# Substitutions in a nanobody against an archaeal TIGR00295 family protein

The target was an archaeal TIGR00295 family protein: MKLKTHLQKLLTQHNCSKSVIRHSAAVADRALEIAKNFSVPIDATLVFTGAMLHDIGRGETHGLEHFISSARIVRKEGFSEDVARIVERHIGAGITAEEAGALGLPPQDYIAETPEEIVVSYADNLTSGTKRLTFDEARTRFVKRLGSSHPALSRLDAQHRQIHGWSKKS

The starting binder was a nanobody: QVQLVESGGGLVRPGGSLRLSCAASGSSISTYIMGWYRQAPGKQRELVARILKGGRKSYADSVKGRFTISRDNAKNAVYLQMNSLKPEDTAVYYCNALLTTGEGPNYWGQGTQVTVSS

Co-folded model of the target and the binder:
């Protein structure tokens, strides 16, 4: 038993369904696989922890605001601010302060910045339930959800370029 | 293009201090995540500290409370203050610049040796 078992117990304690727990594990596995190829070393424990907990707020709400609930929960449970930033910034390709305000959320930026934050957000976007998507499949889903001219598409494309720019070519 | 040159390494006794400097040229570092990494013989290169373009700092657990990263965008430089040094801190220390926008190339310095020994 180790970190994974502890985090899954925490998800259960916060009323997360089995499907949320399985999804979170799939995202964590995908994020670590992607990050292993990075040319810059990353904090693998931070990536795993952030990915496993990113949807912990879905025990309280399935609405858009679950990432805010996730951040509050991980801070209350005593996790580092580094973990809280990952879970708070995992939604889609990020949300600007202006977009958050328009959606009735606290008006601040929720945009991933570090390799750890970006890889968790990216892996989540490429995971449907436990199924792994290609980038093109994920992008198609963003277009269906947001429309082809939504600014989040440019942010998603930038995440994809960042991930590939950091990845070793072998 | 960013070129990075580390300095300030050396031999120091356990409990001592060193201040590493990283001078950047070619482009402003203001838009980069700057970091210090280290590689001990026979080990993989590991993250020591990062400082984001907004100034937020993060540290590996092994150095928290002992090391402080800082940046001076006007001087195009990054620093690592290393206090309470231990033999386990012996490594080549590398400065890194990581671009967070557009395509994400990263740049490495040549490294500076830090040796902590009795």
């Amino acid at each position: 038993m180790k970190l994974k078992t502890h985090l899954q117990k925490l998800l259960t304690q916060h009323n997360c369904s089995k499907s949320v727990i399985r999804h979170s594990a799939a995202v964590a596995d995908r994020a670590l696989e992607i990050a292993k190829n990075f040319s810059v070393p990353i904090d693998a424990t931070l990536v795993f922890t952030g990915a496993m907990l990113h949807d912990i707020g879905r025990g309280e709400t399935h609405g858009l605001e679950h990432f805010i609930s996730s951040a509050r929960i991980v801070r209350k449970e005593g996790f580092s601010e580094d973990v809280a930033r990952i879970v708070e910034r995992h939604i889609g390709a990020g949300i600007t302060a202006e977009e958050a305000g328009a959606l009735g959320l606290p008006p601040q930026d929720y945009i991933a910045e570090t390799p750890e934050e970006i890889v968790v957000s990216y892996a989540d976007n490429l995971t449907s339930g436990t199924k792994r998507l290609t980038f093109d499949e994920a992008r198609t889903r963003f277009v269906k959800r947001l429309g082809s001219s939504h600014p989040a598409l440019s942010r998603l494309d930038a995440q994809h370029r960042q991930i590939h720019g950091w990845s070793k070519k072998s | 293009q960013v070129q990075l040159v580390e300095s300030g390494g050396g031999l120091v006794r356990p409990g001592g201090s060193l201040r590493l400097s990283c001078a950047a040229s070619g482009s402003s570092i203001s838009t980069y995540i700057m970091g210090w990494y280290r590689q001990a013989p026979g080990k993989q290169r590991e993250l020591v500290a990062r400082i984001l373009k907004g100034g937020r700092k993060s540290y590996a657990d092994s150095v928290k409370g002992r090391f402080t990263i800082s940046r001076d965008n006007a001087k195009n430089a990054v620093y690592l203050q290393m206090n309470s040094l231990k033999p386990e801190d012996t490594a080549v220390y590398y400065c890194n610049a990581l671009l967070t926008t557009g395509e994400g190339p990263n740049y490495w310095g040549q490294g500076t040796q830090v040796t902590v020994s009795s």

The site joined target loop residues 39–41 and 113–114 with helical surface around Asp82, Arg85, Pro115, Glu116 and Trp166. The binder met it with CDR2, CDR3 and part of its framework. Numbering ran sequentially along each chain, not by an antibody scheme.

Every structure here was modelled, and every verdict on binding was a prediction drawn from those models, not a measurement.

## G104V

We flagged G104V as probably looser than the current lead, our starting nanobody. In CDR3, the backbone of Gly104 had hydrogen-bonded to target Trp166, whereas valine held no lasting contact. Glycine may have allowed a loop shape that branched valine resisted.

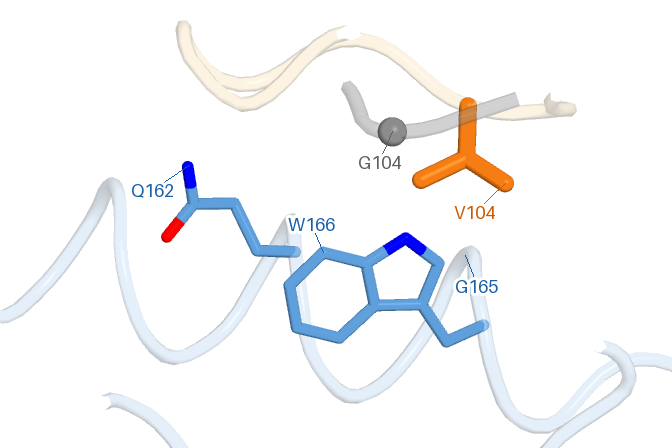
G104V near target Gln162, Gly165 and Trp166, with the old side chain gray, the new one orange and target residues blue. Only one of the repeated predictions is pictured each time, with dashes for its possible hydrogen bonds; the description keeps to bonds found in a majority of the models.

## L98W

If L98W were made, binding would probably be severely compromised. Leu98 in CDR3 had rested against target Pro115 and Trp166; with tryptophan, the binder could not be placed reliably. The indole was perhaps too bulky for that space.

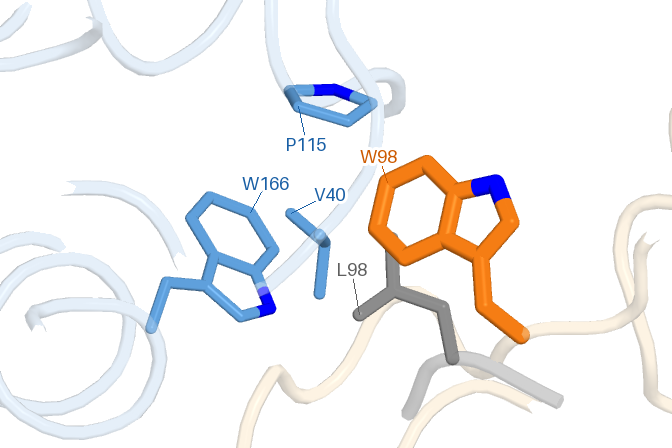
L98W with target Val40, Pro115 and Trp166.

## R56Y/T100V

For R56Y/T100V, we expected stronger binding than the current lead's. Arg56 in CDR2 had formed a salt bridge with target Asp82, but lay against the like-charged Arg85. Tyrosine pressed against Glu81 and Arg85 and hydrogen-bonded to Asp82, including its backbone, plausibly keeping a polar anchor without the repulsion.

In CDR3, Thr100 had only grazed target Glu113 and Gln162, while Val100 made a backbone hydrogen bond to Gln162. Binder Leu52 also reached target Glu113. Neither substitution could be credited alone, and both were carried forward.

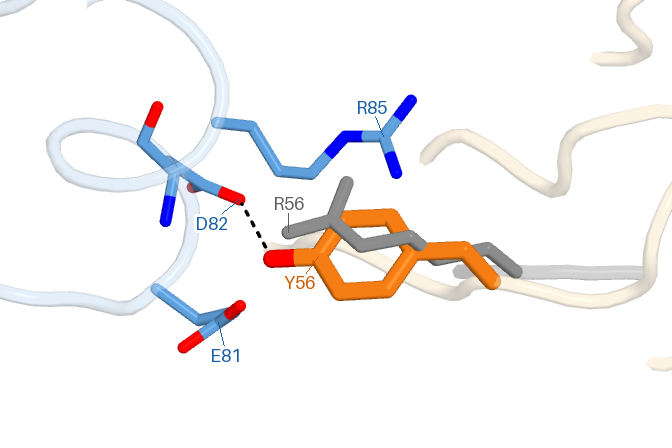
R56Y with target Glu81, Asp82 and Arg85.

## G55D/N106H

Carrying G55D/N106H, the binder was predicted to be badly impaired. Gly55 in CDR2 had made no persistent contact, while Asn106 in CDR3 had hydrogen-bonded to target Ser39. The variant had no dependable binding mode, and either substitution could have been responsible.

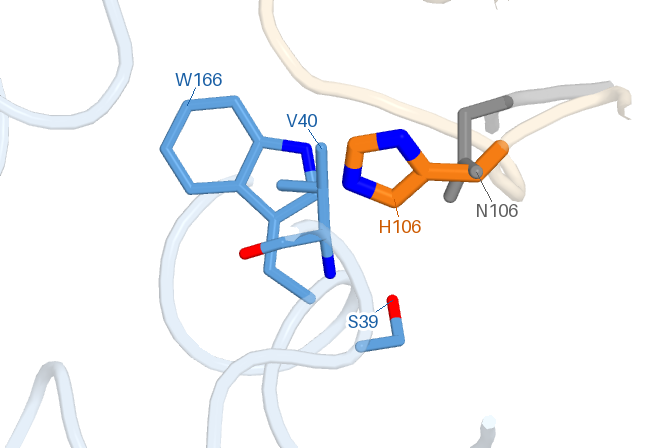
N106H, laid onto the earlier design's pose, with target Ser39, Val40 and Trp166.

## N106D

We flagged N106D as probably far looser than the current lead. Aspartate nearly matched asparagine in shape, yet the modelled complex became uncertain. Replacing the neutral amide beside target Ser39 with a charged group unable to donate a hydrogen bond may have been the cost.

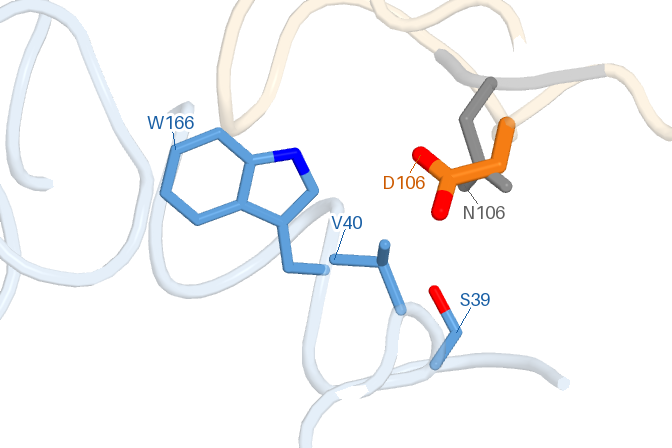
N106D, laid onto the earlier design's pose, with target Ser39, Val40 and Trp166.

## L52P/V100W

With L52P/V100W, binding would probably suffer greatly. Leu52 in CDR2 had leaned on target Glu113 and Thr114, and Val100 had bonded to Gln162 through its backbone. No convincing arrangement emerged afterward. Proline might have distorted CDR2, or tryptophan crowded CDR3.

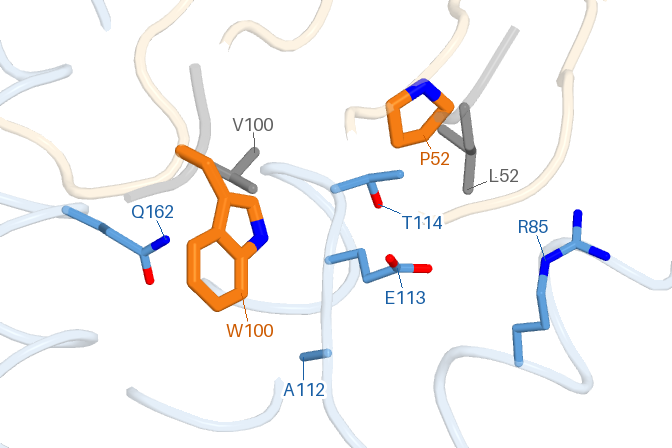
L52P/V100W with target Arg85, Ala112, Glu113, Thr114 and Gln162.

## N96R

For N96R, we expected much weaker binding than the current lead's. Asn96, at the base of CDR3, had only brushed target Val40, yet arginine left the binder's placement unresolved. A long, charged side chain may have found no room beside that nonpolar residue.

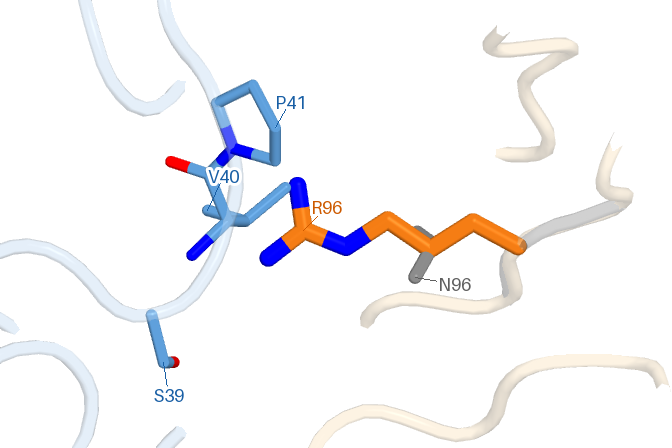
N96R, laid onto the earlier design's pose, with target Ser39, Val40 and Pro41.

## L52F/E103M

Carrying L52F/E103M, the binder was predicted to lose much of its affinity. An aromatic ring replaced the leucine against target Glu113 and Thr114, and methionine removed a CDR3 charge that had skimmed Arg161, Gln162, Gly165 and Trp166. The resulting model was too uncertain to show which mattered.

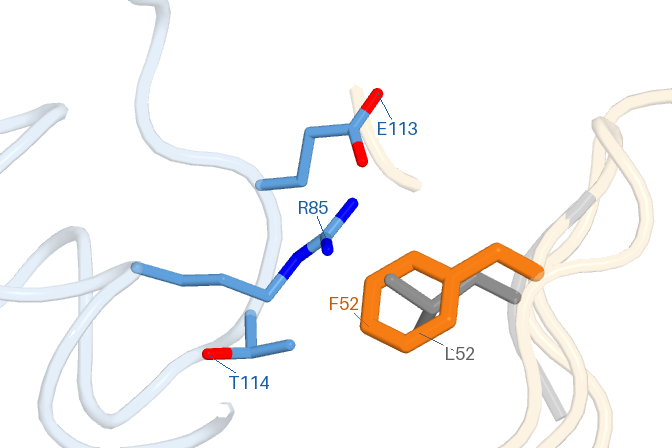
L52F with target Arg85, Glu113 and Thr114.

## P105D

We flagged P105D as probably tighter than the current lead, and it was kept. Neither residue at this CDR3 position touched the target consistently, but contacts shifted elsewhere. Binder Arg50, Val100 and Asn106 settled against target Thr114, Trp166 and Val40, respectively. Meanwhile, binder Tyr37 left Val40, Arg45 left Pro41, and Leu52 left Glu113. Removing proline's constraint may have let the loop reseat, though the contacts did not establish a cause.

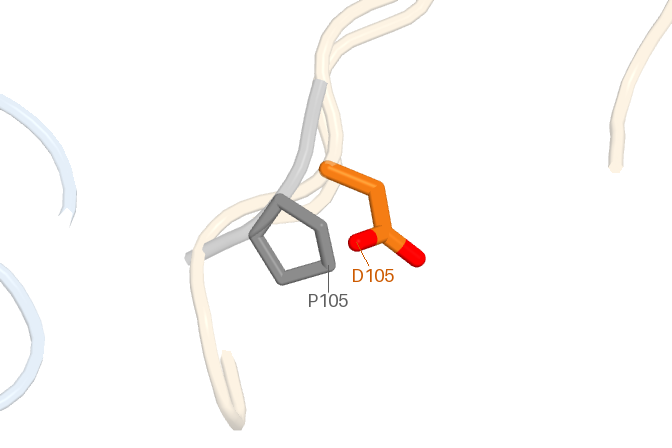
P105D, with no target residue close enough to be drawn.

## L52Y

If L52Y were made, binding would probably be greatly weakened. Leu52 had rested on target Thr114, and tyrosine left no trustworthy complex. Unlike the earlier substitutions here, this one stood alone, suggesting that the position suited leucine's flexible shape better than a ring.

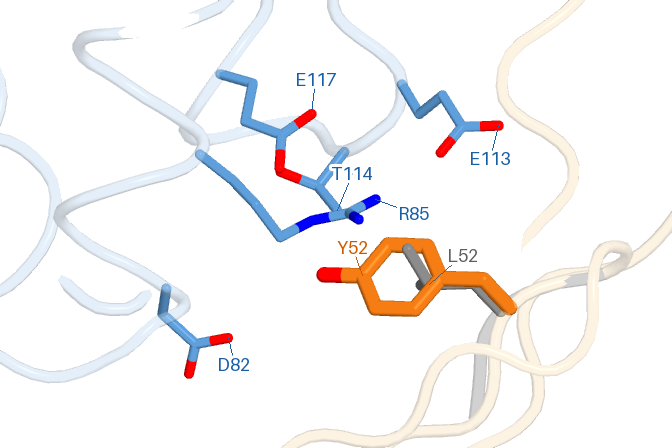
L52Y with target Asp82, Arg85, Glu113, Thr114 and Glu117.

## N106Y

For N106Y, we expected far weaker binding than the current lead's. Both asparagine and tyrosine lay against target Val40, so the contacts did not explain the drop. Together with N106D, this suggested a preference for a small, neutral amide.

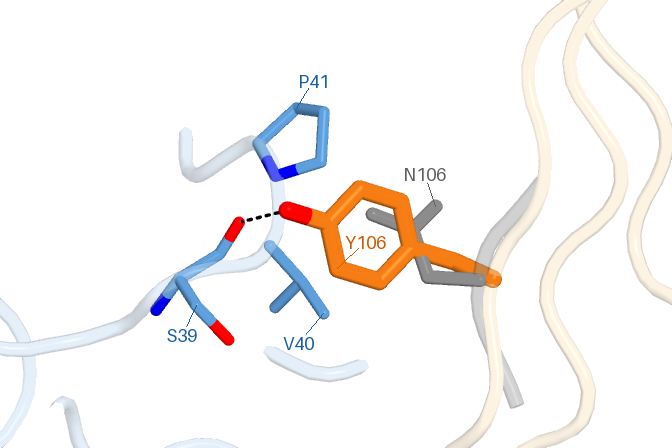
N106Y with target Ser39, Val40 and Pro41.

## I33Y

Carrying I33Y, the binder was predicted to be sharply impaired. Ile33 in CDR1 had sat against target Thr114, as had Arg50 and Leu52. With tyrosine, the docking became doubtful, perhaps because the ring overfilled that shared space.

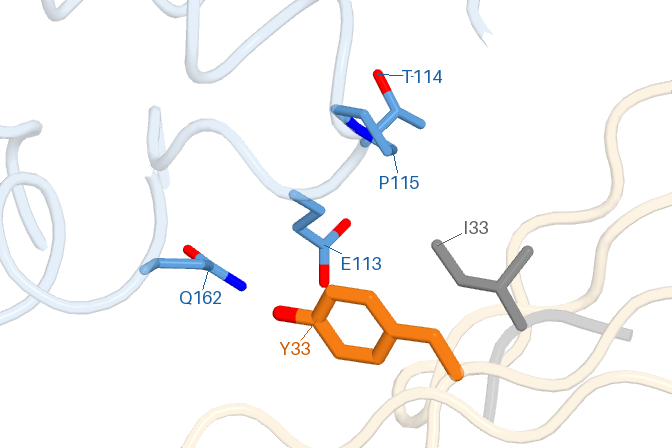
I33Y with target Glu113, Thr114, Pro115 and Gln162.

## R50Y

We flagged R50Y as probably much looser than the current lead. Arg50 in CDR2 had touched target Thr114 and formed a salt bridge with Glu116; the variant found no reliable orientation. The same swap had featured in a predicted gain at position 56, but here it removed a charge pairing with no comparable repulsion to relieve.

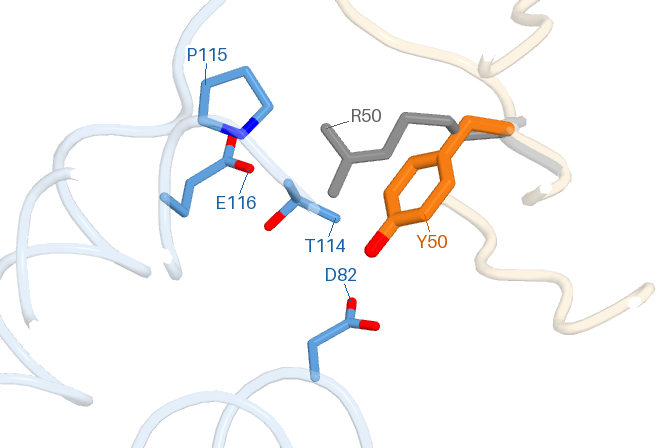
R50Y, laid onto the earlier design's pose, with target Asp82, Thr114, Pro115 and Glu116.

## L98H

With L98H, binding would probably be heavily compromised. Histidine preserved leucine's contact with target Pro115, while binder Val100 gained Glu113 and Ile33 lost Thr114. These shifts hardly explained so large a drop, but a flat, polar ring may have fitted poorly, as tryptophan's apparently had.

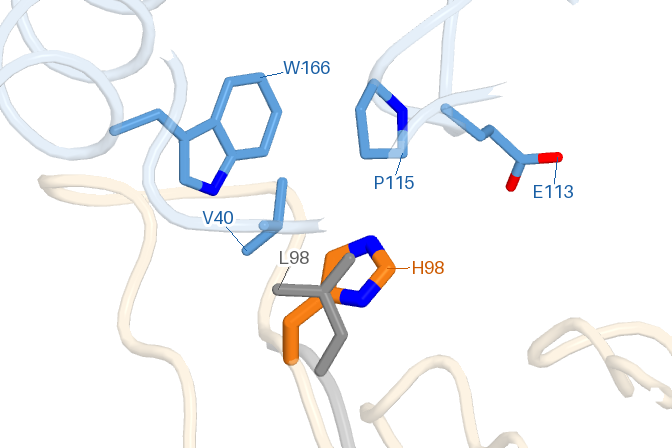
L98H with target Val40, Glu113, Pro115 and Trp166.

## T101G

For T101G, we expected stronger binding than the current lead's, and it was retained. Thr101 in CDR3 had made only glancing contact with target Gln162, whereas glycine hydrogen-bonded to it through the backbone. Shedding the side chain probably let the loop turn or approach more closely.

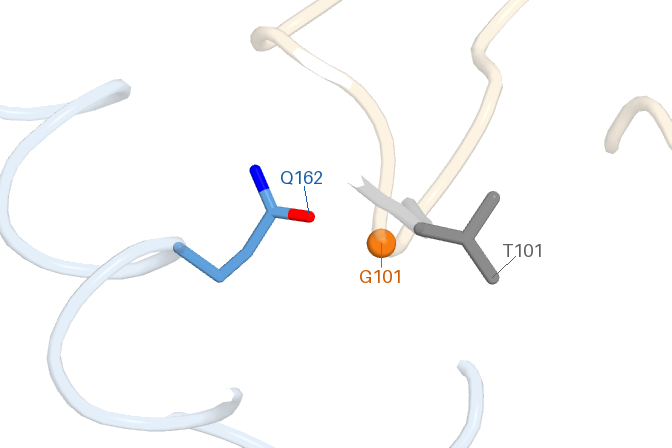
T101G with target Gln162.

## Y56S/L98F

Carrying Y56S/L98F, the binder was predicted to be greatly impaired, and its position on the target was uncertain. Serine removed the ring that had lain against target Glu81 and Arg85 and bonded to Asp82. Phenylalanine replaced the leucine against Val40 and Pro115. Either could have hurt, although the result matched the other rings tried at 98.

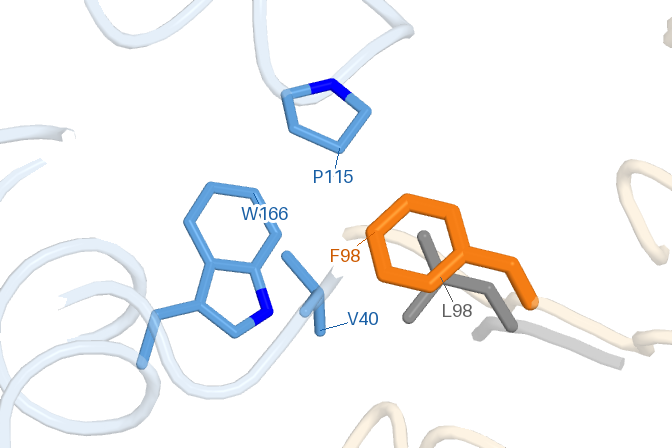
L98F with target Val40, Pro115 and Trp166.

## What this target wanted

The best design combined R56Y, T100V, P105D and T101G: QVQLVESGGGLVRPGGSLRLSCAASGSSISTYIMGWYRQAPGKQRELVARILKGGYKSYADSVKGRFTISRDNAKNAVYLQMNSLKPEDTAVYYCNALLVGGEGDNYWGQGTQVTVSS

Its interface was modelled with confidence, and its predicted binding was far better than the starting nanobody's.

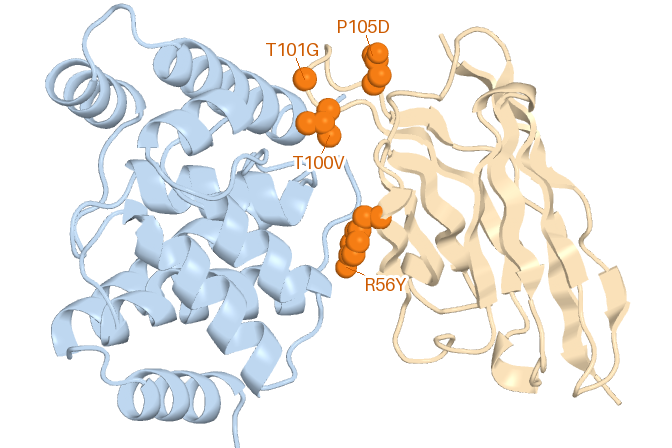
The final complex, with the target pale blue, the binder pale orange and side chains that differ from the start as orange spheres.

The predictions favored a positive binder Arg50 opposite target Glu116, and aliphatic side chains at the center: Ile33 and Leu52 on target Thr114, and Leu98 against Val40 and Pro115. Binder Tyr56 suited the mixed charges of target Glu81, Asp82 and Arg85, and Val100 fitted against Gln162 and Trp166, though these two were only assessed as a pair. Framework Tyr37 and Trp108, never varied, covered target Pro41.

In CDR3, the models preferred glycine at 101 for its backbone bond to target Gln162, glycine at 104, aspartate over proline at 105, and neutral asparagine at 106 beside target Val40. They argued against aromatic rings at binder positions 33, 50, 52, 98 and 106, arginine at 96, and a negative charge at 106.